The binder in this study covered a patch of β-strands and neighboring loops, with a short helix at either side, on a Chloroflexota bacterium protein annotated as containing an S-adenosyl-L-methionine hydroxide adenosyltransferase C-terminal domain. The patch offered a mix of hydrophobic side chains, polar groups and exposed backbone. The structures and binding effects described here may be plausible, but all were computed and none was measured.

Target sequence: MGFPLTDFGEVITSVTTLPLPQPYQAADGSVVGHIIHIDSFGNLITDIKSNDLPQARQAITIEAGEQLIFGLSRTYAEGSGLLALIGSDGYLEIALKEGNASVFLDAQVGDEVRIR

Starting sequence of the 94-residue minibinder: SIAAELLEILKEAGGLDAEVAADRFIKLAEKIGNGTKVFESLISAIESFAESPERREIAKKLLELAKEIKKKYGGKYASENQLKRLEEVEKKLQ

Computed backbone of the complex, before any changes:
Amino acid sequence: MGFPLTDFGEVITSVTTLPLPQPYQAADGSVVGHIIHIDSFGNLITDIKSNDLPQARQAITIEAGEQLIFGLSRTYAEGSGLLALIGSDGYLEIALKEGNASVFLDAQVGDEVRIR
Amino acid sequence: SIAAELLEILKEAGGLDAEVAADRFIKLAEKIGNGTKVFESLISAIESFAESPERREIAKKLLELAKEIKKKYGGKYASENQLKRLEEVEKKLQ
């Protein structure tokens, strides 16, 4: 056990977040990552970086919430329906154009995202 | 898993009769209990593959699968927006 701060004039704080699982390559060659954040629009932010993806970006298949997304969009405007793109921070994001991806997929932080 | 079974159907669609592929697809949709979720994966594949010259023929085969689902089941397994997208990608593939 760590040294938790007491409530007798000490601030009890936990600024240490538990480490999230890092993306890894599974035995079948797929990359497995996780949803780390869901923004206010319901977009899913993953821990998968641009460098974790195969070079043939338009040939990849993304599995999330038991559904499949084929290829990456360059922008939200380019895609339709359920889409995936690399966000401004360099992480793979999943969105539903004119909708809420987290609701559509019944997804939550910690759920797996698999790149095949 | 359901996603893995779906991917298998989509990969094999070029070799299957459209009606057979449609029946397998709907079986998965019934397992999930949300047919528009599963149809989203299908329409995503068609749209993506239609943008690739080397995958254009596969896109046409998947389009025939989607049209068979629409023909046999109407809008039961696809939203109005998804059916509109299907019409748009059909024009692109002509």
């Amino acid at each position: 056990m760590g040294f938790p701060l007491t409530d007798f004039g000490e601030v009890i704080t936990s600024v240490t977040t538990l480490p999230l699982p890092q993306p890894y390559q599974a035995a079948d060659g797929s990359v497995v990552g996780h949803i780390i954040h869901i923004d206010s629009f319901g977009n899913l932010i993953t821990d998968i970086k641009s460098n974790d993806l195969p070079q043939a970006r338009q040939a990849i298949t993304i599995e999330a919430g038991e559904q499949l997304i084929f290829g990456l969009s360059r922008t939200y405007a380019e895609g339709s329906g359920l889409l995936a793109l690399i966000g401004s921070d360099g992480y793979l994001e999943i969105a539903l154009k004119e909708g809420n991806a987290s609701v559509f997929l019944d997804a939550q932080v910690g759920d797996e995202v698999r790149i095949r | 898993s359901i996603a893995a079974e779906l991917l298998e159907i989509l990969k094999e669609a070029g070799g299957l009769d459209a009606e057979v592929a449609a029946d397998r697809f709907i079986k998965l949709a019934e397992k999930i209990g949300n047919g528009t979720k599963v149809f989203e994966s299908l329409i995503s594949a068609i749209e993506s593959f239609a943008e690739s010259p080397e995958r254009r023929e596969i896109a046409k085969k998947l389009l025939e699968l989607a049209k068979e689902i629409k023909k046999k089941y109407g809008g039961k397994y696809a939203s109005e927006n998804q059916l509109k997208r299907l019409e748009e990608v059909e024009k692109k593939l002509q």

In the starting model, the binder's first and third helices lay against the target strand carrying Q67, L68 and F70. Each round made substitutions in the template, meaning the best design up to that point, and compared the result with it.

Round 1 tested S41D in the binder's third helix. The serine had hydrogen-bonded to the target's Q67 and to the backbone of L68, while also resting against L68. The calculation strongly disfavored the substitution, and the variant could not be placed reliably on the target. Aspartate probably brought a charge into a site too enclosed to solvate it, and unlike a serine hydroxyl, its carboxylate cannot donate a hydrogen bond.

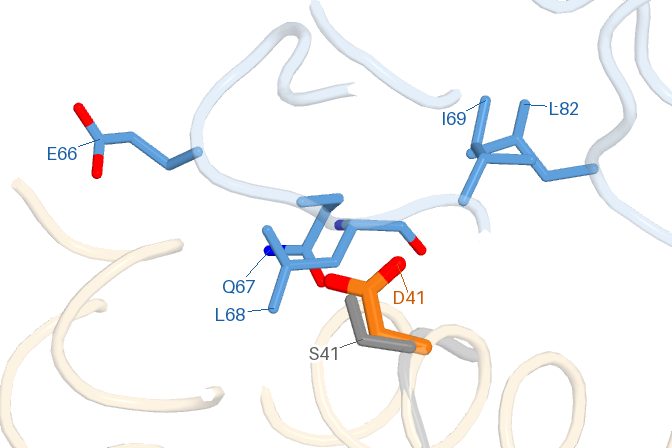
S41D laid onto the template's pose near target Q67 and L68, with the old side chain in gray, the new one in orange and target residues in blue. Each close-up shows one of several predicted models, with close polar atoms joined by dashes; the discussion ignores those that don't recur across predictions.

Round 2 combined E40M/A45D, both in the third helix. E40 had lain against target G81, L82 and F104 and hydrogen-bonded to the L82 backbone, while A45 had touched F70. Together they were predicted to diminish binding greatly, and no trustworthy complex emerged. Methionine could not have replaced the carboxylate's hydrogen bond, and aspartate would have set a charge beside an aromatic ring, so either might have been responsible.

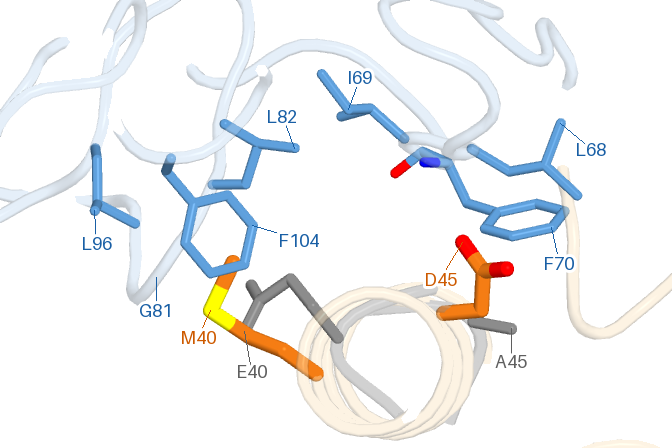
E40M/A45D laid onto the template's pose, with target residues including F70, G81, L82 and F104.

E40G/R55Y followed in round 3, replacing the same glutamate and a loop arginine that had contacted the target's A59. This pair was heavily disfavored by the calculation, which left the binder's position uncertain. Glycine removes all side-chain contacts and tends to loosen a helix, but its effect could not be separated from that of the tyrosine.

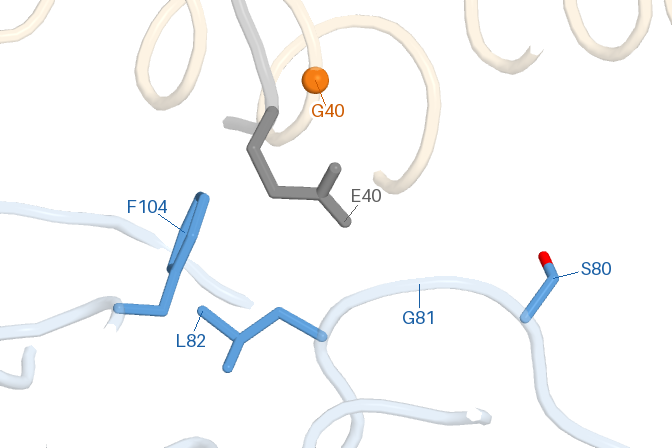
E40G laid onto the template's pose beside target S80, G81, L82 and F104.

In round 4, S41I exchanged the serine bonded to target Q67 and the L68 backbone for a branched hydrocarbon. Predicted binding diminished sharply, with no dependable docking arrangement. Since both a charged and a nonpolar replacement had fared badly, the site appeared to need a small, neutral hydrogen-bonding group.

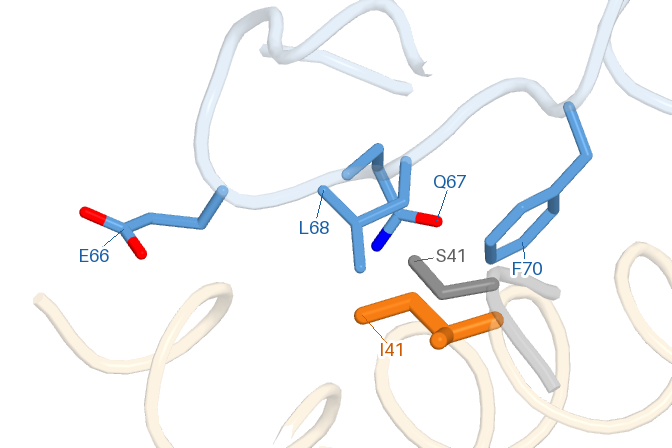
S41I with target E66, Q67, L68 and F70.

Round 5 made R55L alone, at the loop position that had touched target A59. The calculation disfavored it by a wide margin and settled on no convincing binding mode. That modest contact hardly explained so large an effect, though arginine's reach or charge may have supported the loop or the edge of the interface. The result also meant that losing R55 could have accounted for round 3.

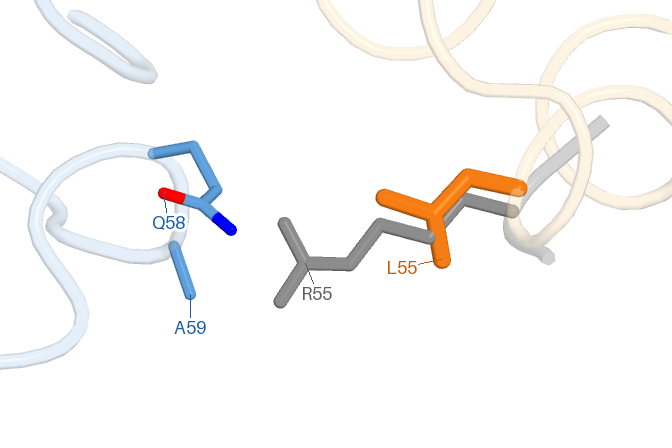
R55L near target Q58 and A59.

Round 6 introduced S48N/S52D. The binder's S48, in the third helix, had touched target F70 and hydrogen-bonded to its backbone, whereas S52, in the following loop, had no persistent target contact. The pair was predicted to boost binding and became the template. N48 kept both interactions with F70 and added a hydrogen bond to target Q58, while D52 stayed clear of the target. The longer amide, able both to donate and to accept hydrogen bonds, plausibly bridged the two target residues, although an indirect contribution from D52 remained possible.

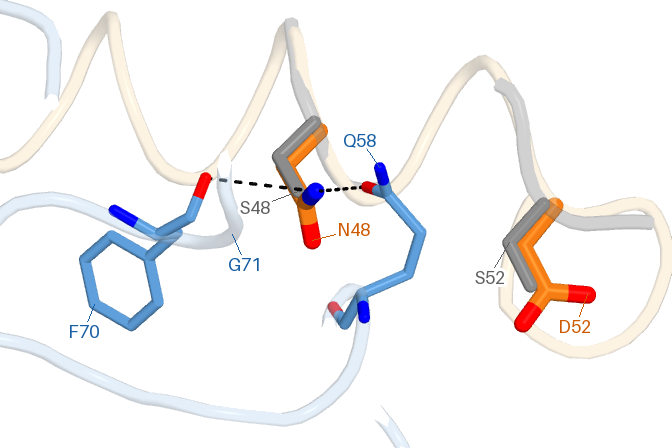
S48N/S52D with target Q58, F70 and G71.

Round 7 applied K37L/E40I to this new template. K37 had lain along target Q67, F104 and L105, and E40 had contacted L82 and F104 while bonding to the L82 backbone. A large drop in binding was predicted, and the model gave no reliable placement. Nearby hydrophobic residues evidently did not guarantee a good site for leucine or isoleucine. Lysine and glutamate can pack with their methylene groups while keeping their tips in polar surroundings, which may have suited this region. Position 40 was never changed alone, however, so its share of the loss stayed unresolved.

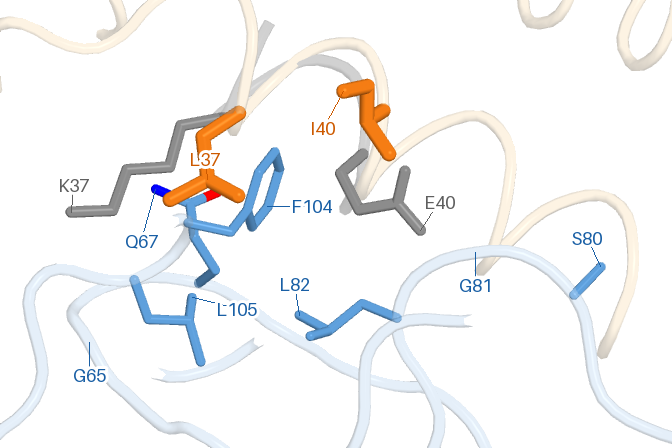
K37L/E40I laid onto the template's pose, with target residues including Q67, L82, F104 and L105.

A45F/F49L, in round 8, altered two third-helix residues that had both touched the target's F70. The calculation came out strongly against this combination and found no credible complex. Moving the aromatic ring one helical turn probably reshaped the hollow around F70, with crowding at position 45, a gap at position 49, or both.

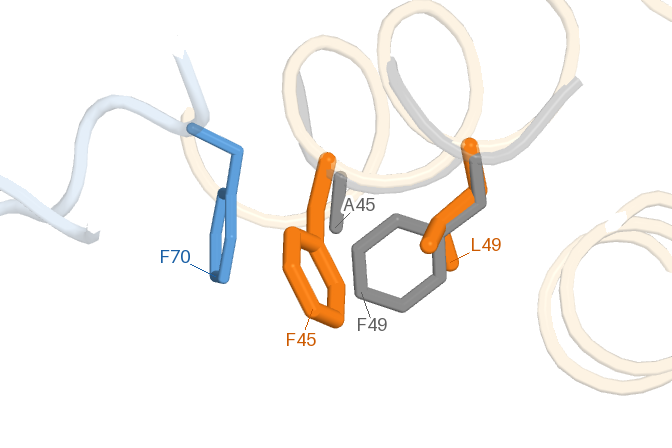
A45F/F49L laid onto the template's pose around target F70.

Round 9 paired L7M/S41T. In the binder's first helix, L7 had contacted target L68 and F70, and S41 had held its hydrogen bonds to Q67 and the L68 backbone. The variant was predicted to diminish binding substantially. M7 touched target T61 and L68 but no longer F70. T41 kept the bond to Q67 and touched L68 and F70, yet lost the backbone bond. Elsewhere, binder S44 lost its bond to the F70 backbone, and A3 replaced L6 against target L68. Threonine's extra methyl group or methionine's different shape may have nudged the helices out of alignment with the strand.

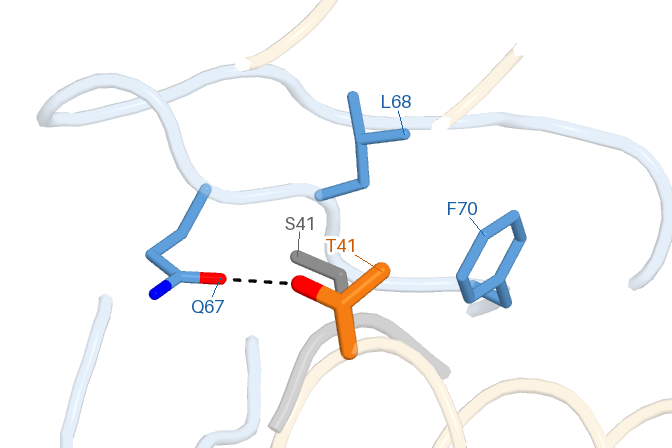
S41T with target Q67, L68 and F70.

Round 10 tried L10W, at a first-helix leucine that had rested on target F70. It was markedly disfavored by the calculation, and the binder's placement became unreliable. The broad indole ring was probably too large for the space beside F70.

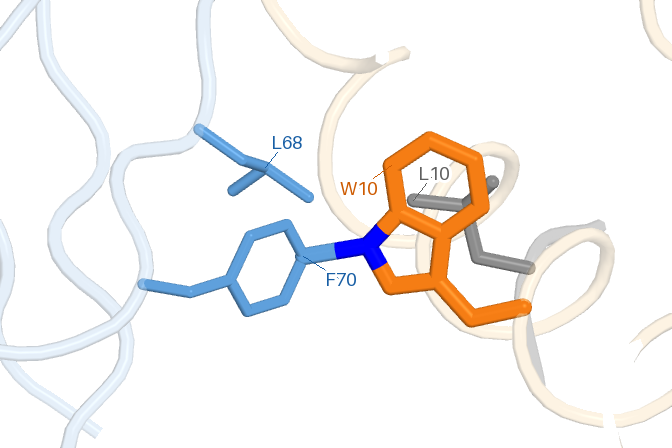
L10W near target L68 and F70.

In round 11, V38N changed a third-helix residue that had hydrogen-bonded to target Q67 through its own backbone. The calculation favored this substitution, and it was carried forward. N38 also bonded to Q67, now using its side chain. Amides pair well with one another, so asparagine likely gave the glutamine a better partner than valine could. With nothing else changed, the predicted gain belonged to this position.

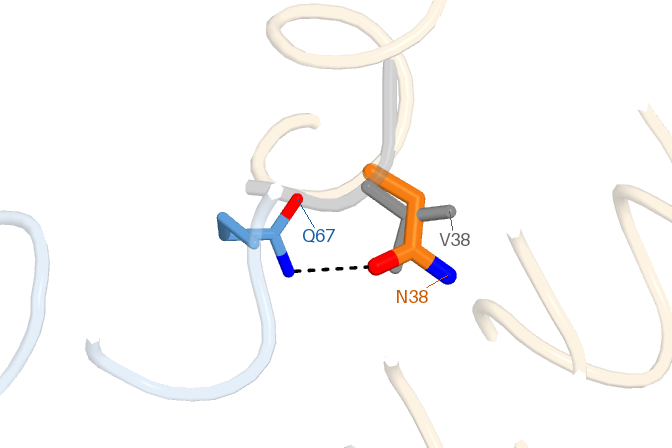
V38N beside target Q67.

Round 12 brought A3V/N38H. The binder's A3, in the first helix, had touched target E63 and E66, and N38 had bonded to Q67. Binding was predicted to diminish steeply. V3 kept the alanine's contacts and added L68, but H38 only grazed E66 and Q67, and binder I2 lost a contact with E66. The rigid imidazole may have been unable to reproduce the amide's bonding geometry, though the bulkier valine could also have shifted the first helix.

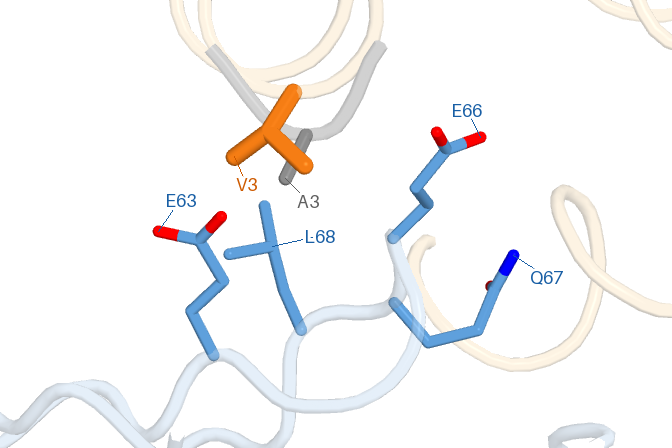
A3V with target E63, E66, Q67 and L68.

G14F/A78I, in round 13, changed a first-helix residue and a loop residue, neither in lasting contact with the target. The calculation disfavored the pair severely. The new side chains also stayed off the target, but binder N48 lost its hydrogen bonds to the side chain and backbone of Q58, while R55 regained contact with A59. The effect was presumably indirect. Glycine near a helix end often adopts a conformation that larger residues resist, and either bulky replacement might have disturbed the binder's fold.

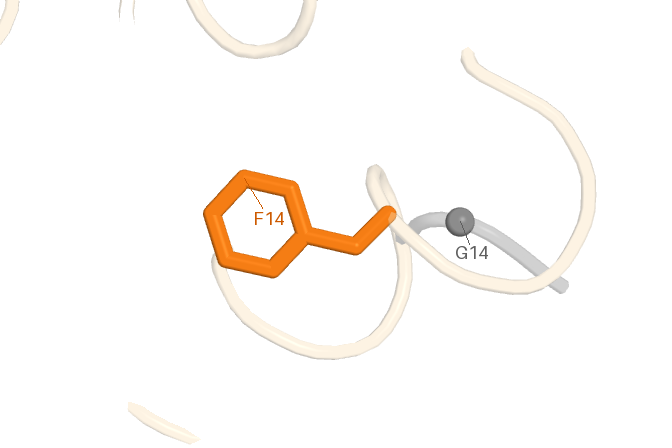
G14F, with no target residue near enough to be drawn.

Round 14 tested L10M/S41P, replacing the leucine against target F70 and the serine bonded to Q67 and the L68 backbone. The prediction was for greatly diminished binding. M10 still touched F70, and P41 touched Q67 and L68 without hydrogen-bonding to either. Binder N38 lost its bond to Q67, K37 traded packing against Q67 for a bond through its own backbone, and A3 replaced L6 against L68. Proline, which lacks a hydroxyl and can distort a helix, was the likelier cause, though methionine was not tested separately.

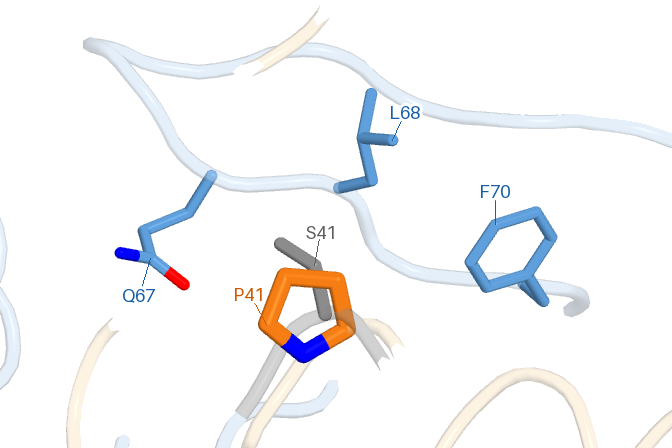
S41P with target Q67, L68 and F70.

Round 15 made L10I/E68A. L10 had touched target F70, and the binder's E68, in its fourth helix, had no regular target contact. Predicted binding was essentially unchanged, so the template stayed as it was. I10 still met F70, and A68 remained off the interface. An aliphatic side chain of leucine's size appeared acceptable at position 10.

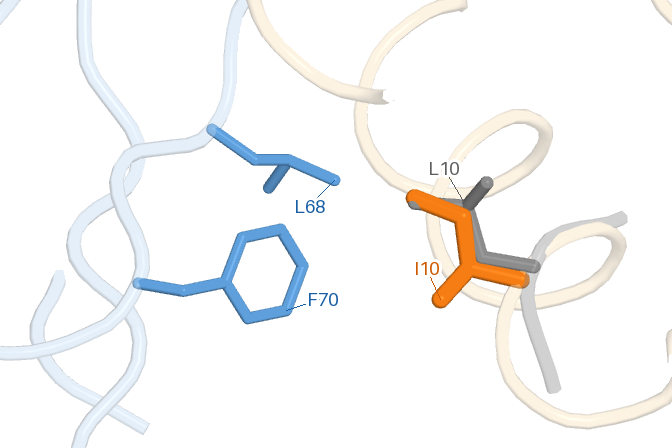
L10I near target L68 and F70.

Round 16 combined L10I/A22V, again changing the leucine on target F70, along with a second-helix alanine that had no sustained target contact. This pair was predicted to boost binding and was adopted. I10 kept the F70 contact, V22 stayed away from the target, and binder N48 lost its bond to the Q58 side chain, so the contacts did not explain the gain. Comparison with round 15 pointed toward V22, perhaps through better packing within the binder, but E68A might instead have masked a benefit from I10.

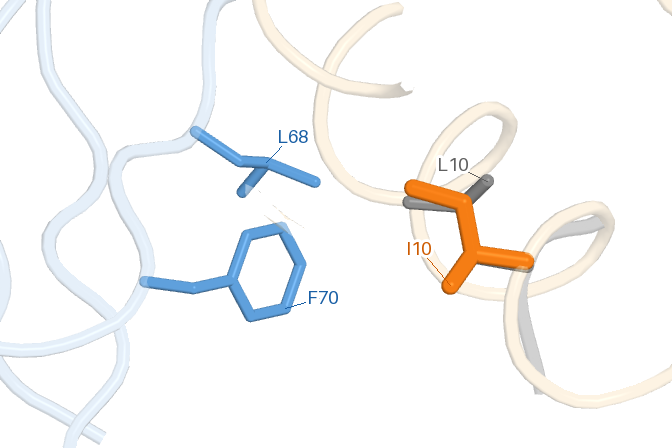
L10I beside target L68 and F70.

That design was the best overall. It carried L10I/A22V/V38N/S48N/S52D, was strongly favored by the calculation over the starting binder, and had a confidently predicted interface.

Final sequence: SIAAELLEIIKEAGGLDAEVAVDRFIKLAEKIGNGTKNFESLISAIENFAEDPERREIAKKLLELAKEIKKKYGGKYASENQLKRLEEVEKKLQ

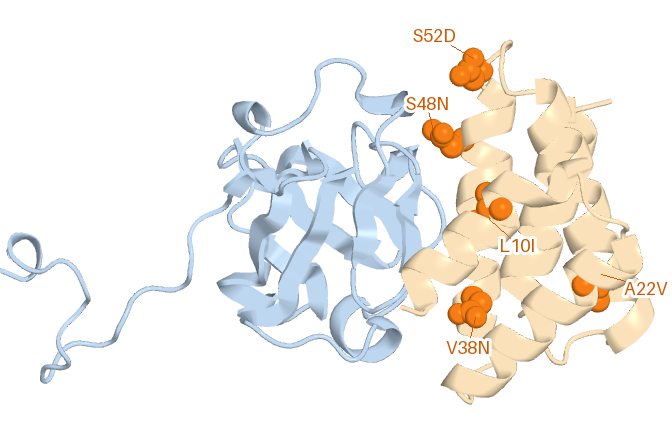
The whole final complex, with the target in pale blue, the binder in pale orange and the side chains that differ from the start as orange spheres.

For this target, the predictions favored a binder that combined close hydrophobic packing with hydrogen bonds along the exposed strand. Target F70 was enclosed by binder L7, I10, A45 and F49, with L7 also covering L68. The preferred arrangement had medium aliphatic side chains at 7 and 10, a small one at 45 and an aromatic ring at 49. Along the third helix, it had asparagine at 38 for target Q67, serine at 41 for Q67 and the L68 backbone, serine at 44 for the F70 backbone, and asparagine at 48 for the backbones of F70 and Q58.

At the edges, the predictions supported keeping the long, charged binder residues: K37 against target F104 and L105, E40 at the L82 backbone, and R55, which finally bonded to the Q58 backbone. The clearest things to avoid, each disfavored on its own, were charge or hydrophobic bulk at 41, tryptophan at 10 and leucine at 55. Evidence from paired substitutions also argued against making 37 and 40 hydrophobic, rearranging 45 and 49, or adding bulk at 14 and 78, away from the interface.